Interviewer: The target is a polymerase nucleotidyl transferase domain-containing protein from unclassified Elusimicrobiota, possibly just one domain of it.

Target sequence: MIDQEIVNRTIPILKSYGVARASIFGSFVRGEQTPKSDIDLLIQPPLGMTLFGLGGLCSDLEDALHRPVDLVQYDFIKPSLRKTIMNEKIDIL

Starting nanobody: QVQLVESGGGLVQAGGSLRLSCAASGFTFRRYYMGWYRQAPGKEREFVAAIGRSGGFEYYADSVKGRFTISRDNAKNTVYLQMNSLKPEDTAVYYCAVWSRSSLRSGRGPDYWGQGTQVTVSS

What is the site like?

Designer: On the target, a helical stretch runs from hydrophobic L51 and F52 to acidic D60, E62 and D63, alongside a strand spanning V69 to Q73 and nearby loops. Numbering is sequential along each chain, not an antibody scheme. All structures and binding effects here are computed rather than measured.

Interviewer: What does Y59M do in the binder's CDR2?

Designer: Predicted binding is essentially unchanged. Tyrosine rests against target L51, and methionine keeps that contact while adding T50, though binder F57 loses target V72. The starting sequence remains the working design.

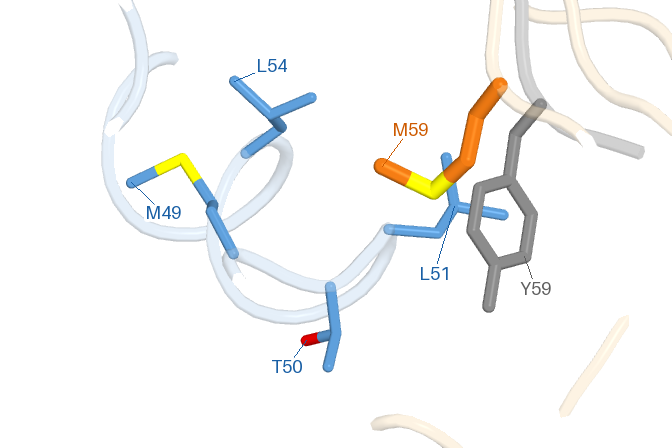
Y59M, with the old side chain gray, the new one orange, and target M49, T50, L51 and L54 blue. Each close-up shows one of several predicted models, with close polar atoms joined by dashes; the text follows the consensus of the predictions, so the two can differ.

Interviewer: And R101T/R105S, in CDR3?

Designer: The pair is computed to be about neutral and is not kept. The arginines form salt bridges with the target's acidic patch, whereas threonine lies against target C58 and S59, and serine against G55. Those bridges seem dispensable, or else the new packing compensates.

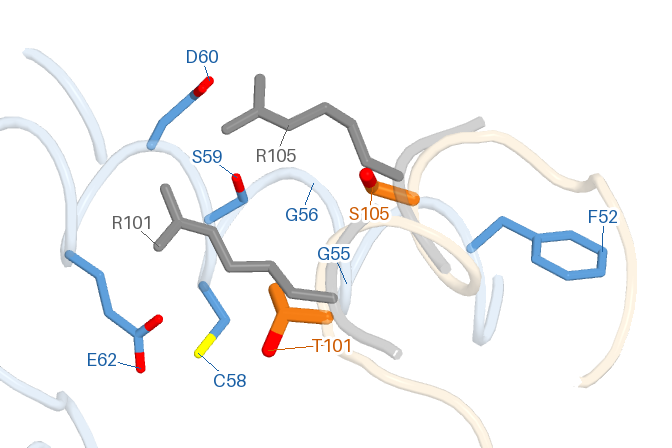
R101T/R105S beside target F52, G55, C58, S59, D60 and E62.

Interviewer: How does G56Y fare in CDR2?

Designer: It is predicted to impair binding severely. The glycine makes a backbone-to-backbone hydrogen bond with target Q73, and with tyrosine the binder cannot be placed reliably. I infer that such a close approach to the strand leaves no room for a ring.

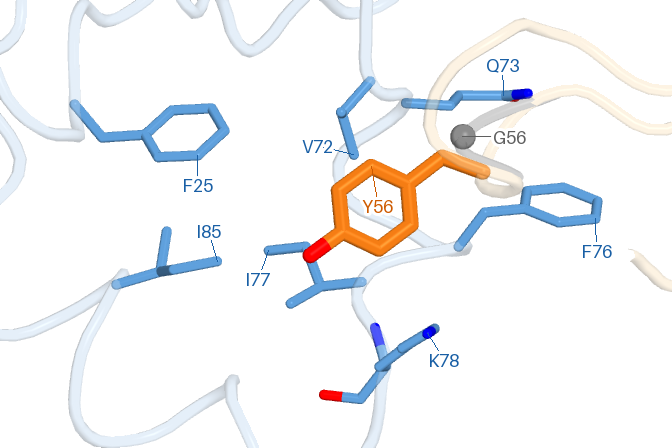
G56Y laid onto the earlier design's pose, near target V72, Q73, F76 and I77.

Interviewer: What about L104V in CDR3?

Designer: That is computed to be unfavorable, so leucine stays. It nestles against target L51, F52 and G55. The shorter valine may not reach that surface as well, but this candidate's pose is too uncertain to tell.

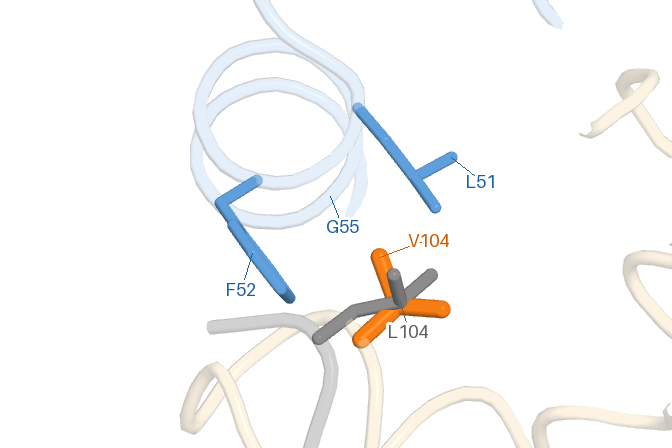
L104V with target L51, F52 and G55.

Interviewer: Back in CDR2, what happens with G56I?

Designer: It is computed to be strongly unfavorable. No dependable pose emerges, so the backbone bond to target Q73 cannot be assumed to survive. Both a branched and an aromatic replacement fare badly, suggesting that glycine's small size or backbone flexibility matters.

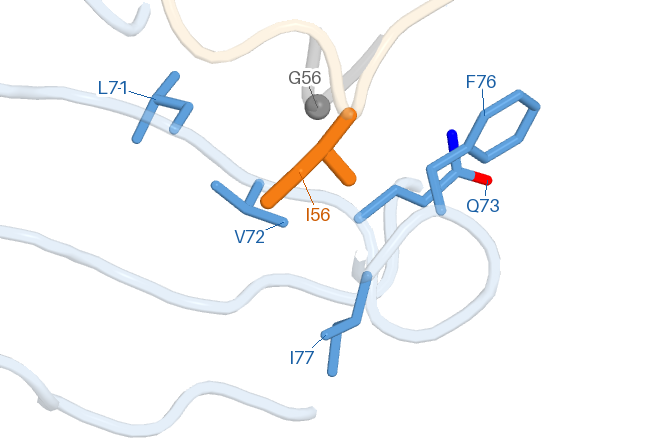
G56I laid onto the earlier design's pose, near target L71, V72, Q73 and F76.

Interviewer: What comes of Y59R/W99F, spanning CDR2 and CDR3?

Designer: This candidate is predicted to improve binding and becomes the working design. Arginine retains the tyrosine's contact with target L51 and adds hydrogen bonds to Q73 and the M49 backbone. Phenylalanine touches target F52 as well as the L51 that tryptophan covers. Elsewhere, binder R30 loses its salt bridge to target D38, and binder F57 trades target I43 and P45 for L51.

Arginine's long stem and polar tip plausibly suit the edge of a hydrophobic patch, offering bonds that methionine does not. Still, neither change can be credited alone.

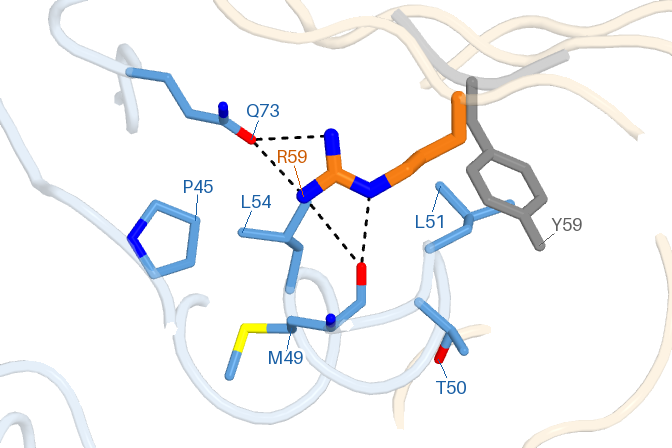
Y59R among target P45, M49, T50, L51, L54 and Q73.

Interviewer: On that background, what does Y33I do in CDR1?

Designer: It is computed to be favorable and is carried forward. In the working design, tyrosine sits against target L51 and G55, while isoleucine only grazes L51. Binder R59 meanwhile gains contact with target L54. Removing the ring may let neighboring residues settle against the helix.

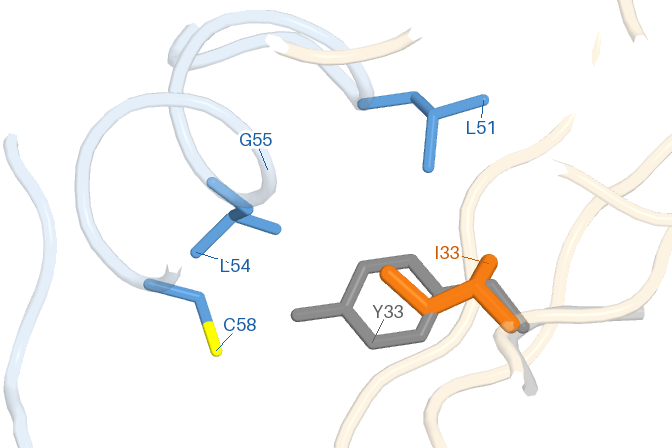
Y33I facing target L51, L54, G55 and C58.

Interviewer: How about E58D/R105Q, in CDR2 and CDR3?

Designer: Together they are predicted to impair binding, and both are dropped. Aspartate touches target F76 as glutamate does. Glutamine rests on target S59 but gives up arginine's hydrogen bond to that backbone and its salt bridges to D60 and D63. Lost charge pairing could contribute, yet the neutral candidate containing R105S loses those bridges too, so the cause is unresolved.

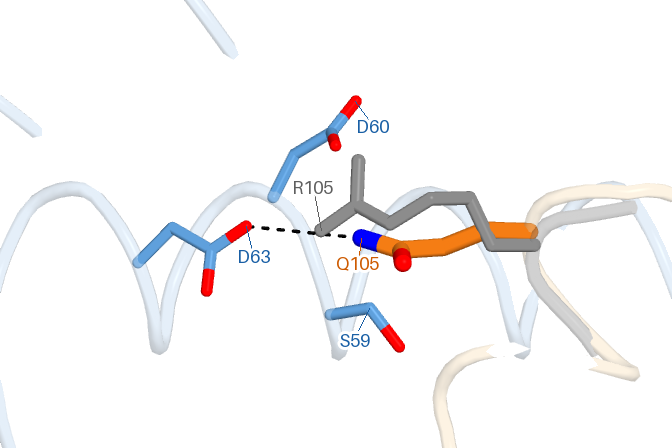
R105Q beside target S59, D60 and D63.

Interviewer: What is the effect of S54M in CDR2?

Designer: It is computed to be unfavorable, so serine remains. Serine hydrogen-bonds to target D70, whereas methionine merely brushes D70 and K78, and binder R59 loses target L54. A small hydroxyl group probably suits that carboxylate better than a long nonpolar chain.

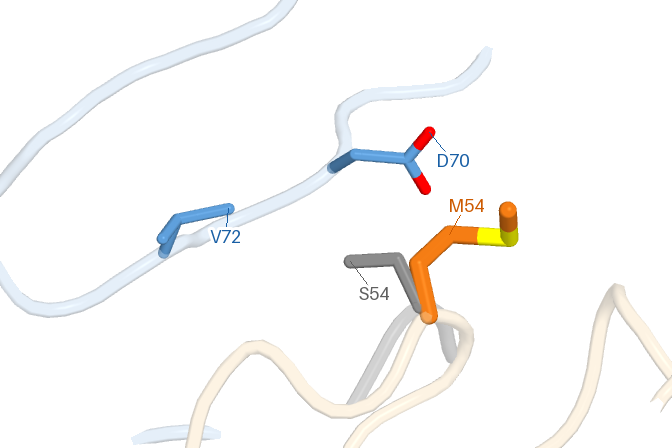
S54M near target D70 and V72.

Interviewer: And R31P/R108K, in CDR1 and CDR3?

Designer: That combination is predicted to impair binding greatly and is discarded. Binder R31 forms a salt bridge with target D38 and leans on P68, while proline makes no lasting contact. Binder position 108 only skims target F52 with either side chain. Binder R101 also loses its bridge to target E62. I suspect the proline, which removes a charge and constrains the loop, but its effect is not isolated.

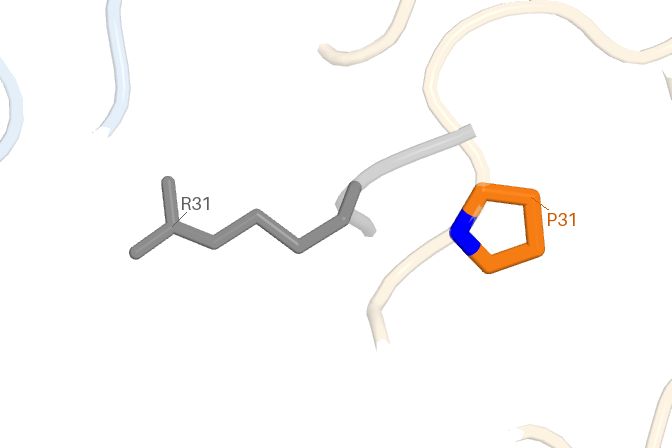
R31P with the old binder laid onto the new pose, and no target residue close enough to be drawn.

Interviewer: What does A50G do in CDR2?

Designer: It is predicted to improve binding and joins the working design. Alanine's methyl group presses on target L51, which glycine scarcely reaches. Binder F57 gains contacts with target L51 and L71, while binder L104 leaves L51. The freed space may allow the aromatic ring to seat better.

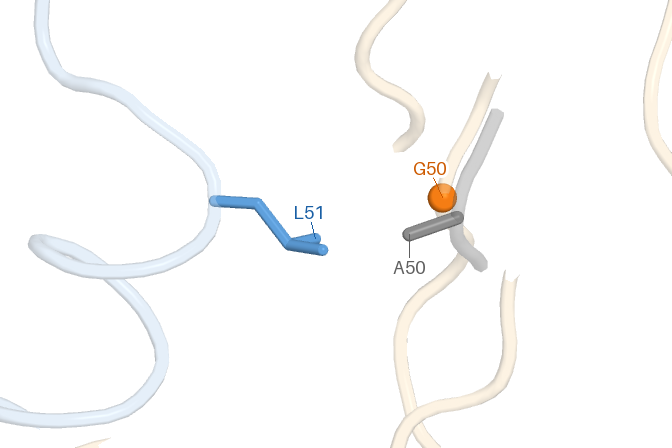
A50G next to target L51.

Interviewer: How does F57S/R105Q turn out?

Designer: It is computed to be highly unfavorable and is not adopted. In the working design, CDR2's F57 spans the target's helix and strand, touching L51, L54, L71 and Q73, while binder R105 engages the acidic patch. The candidate has no trustworthy pose. Losing the ring is a plausible cause, although R105Q also appears in another unfavorable pair and may share responsibility.

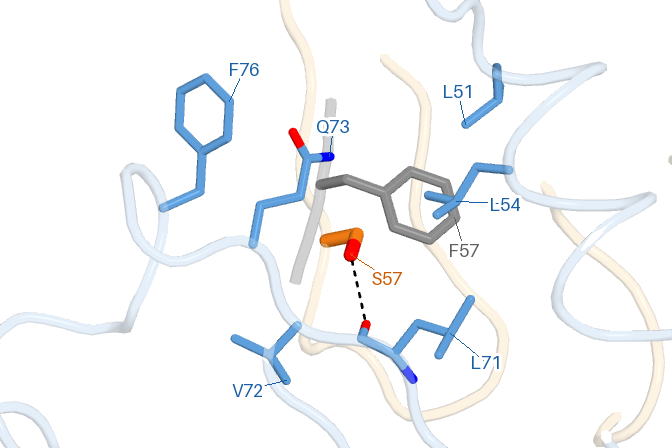
F57S among target L51, L54, L71, V72, Q73 and F76.

Interviewer: What about R53K in CDR2?

Designer: This change is computed to be favorable, and the working design takes it on. Lysine makes the same salt bridge to target E62 and the same hydrogen bond to the V69 backbone as arginine. The contacts do not explain the gain.

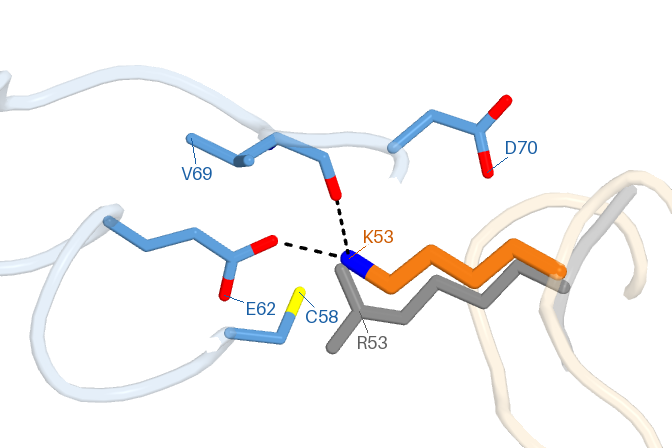
R53K with target C58, E62, V69 and D70.

Interviewer: What happens with G107V in CDR3?

Designer: Predicted binding stays about level, so glycine is retained. Valine turns a glancing contact with target F52 into real packing, with no evident benefit.

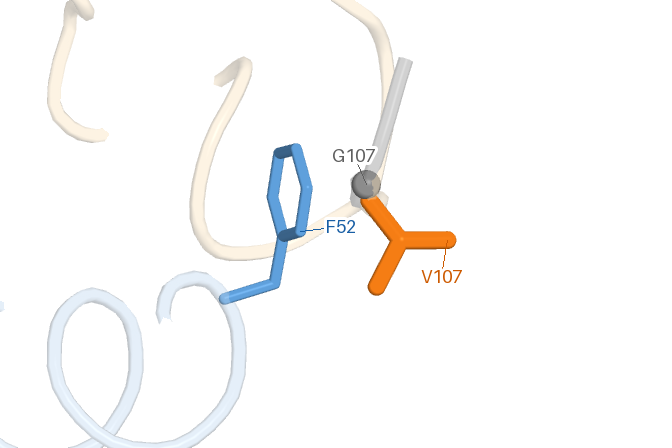
G107V beside target F52.

Interviewer: And G107T?

Designer: It is also computed to be neutral and is left out. Threonine, similar in shape to valine but more polar, likewise lies against target F52. This position appears tolerant of either chemistry.

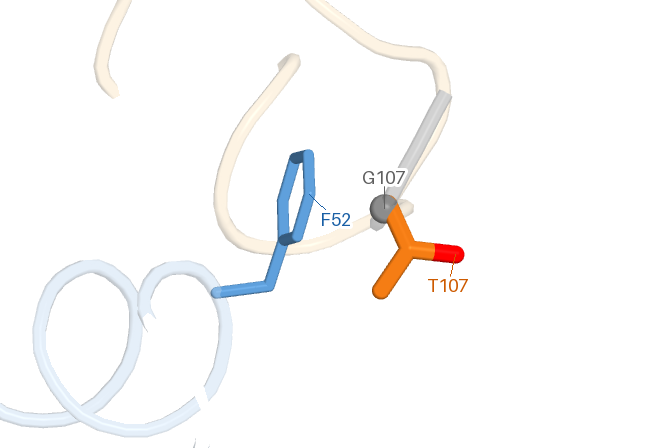
G107T beside target F52.

Interviewer: What does R101T do by itself?

Designer: It makes little difference to predicted binding, and arginine stays. Threonine gives up the salt bridges to target E62 and D63 and the bond to the S59 backbone, but touches C58 and S59 and hydrogen-bonds to E62. As the earlier R101T/R105S result suggests, a positive charge seems optional here.

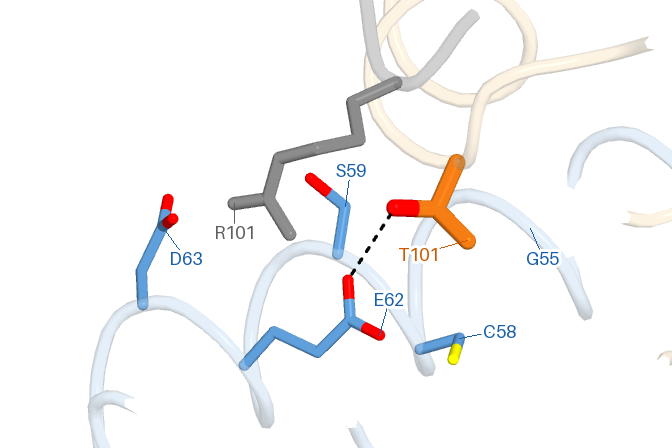
R101T near target G55, C58, S59, E62 and D63.

Interviewer: Which design comes out best overall?

Designer: The one carrying Y33I/A50G/R53K/Y59R/W99F. Together these changes are predicted to improve binding greatly over the start, and the interface is modelled with confidence.

Final sequence: QVQLVESGGGLVQAGGSLRLSCAASGFTFRRYIMGWYRQAPGKEREFVAGIGKSGGFERYADSVKGRFTISRDNAKNTVYLQMNSLKPEDTAVYYCAVFSRSSLRSGRGPDYWGQGTQVTVSS

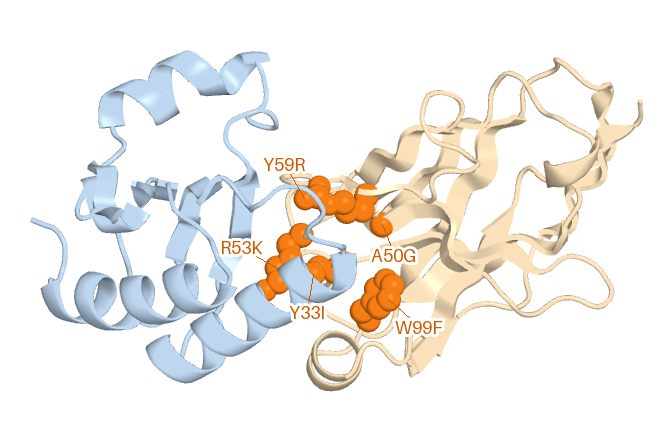
The final complex, with the target pale blue, the binder pale orange and the side chains that differ from the start as orange spheres.

Interviewer: So what does this target want from a binder?

Designer: The predictions favor hydrophobic cover around target L51, F52 and L54, apparently without crowding. On the binder, that means aromatic F57 and leucine at 104, with the smaller isoleucine at 33 and glycine at 50. R59 and F99 are favored as a pair.

Along the target's strand, they favor close polar contacts: binder G56 against the Q73 backbone, binder S54 bonded to D70, and lysine at binder position 53 linking the V69 backbone with helical E62. Binder arginines at 30, 101 and 105 meet target acids in the final model, though 101 accepts threonine, alone or with serine at 105.

They argue against bulk at binder position 56, methionine at 54 and valine at 104. F57S, R31P and R105Q also warrant caution, although the evidence against them comes only from paired changes. Extra packing from binder position 107 brings no predicted gain.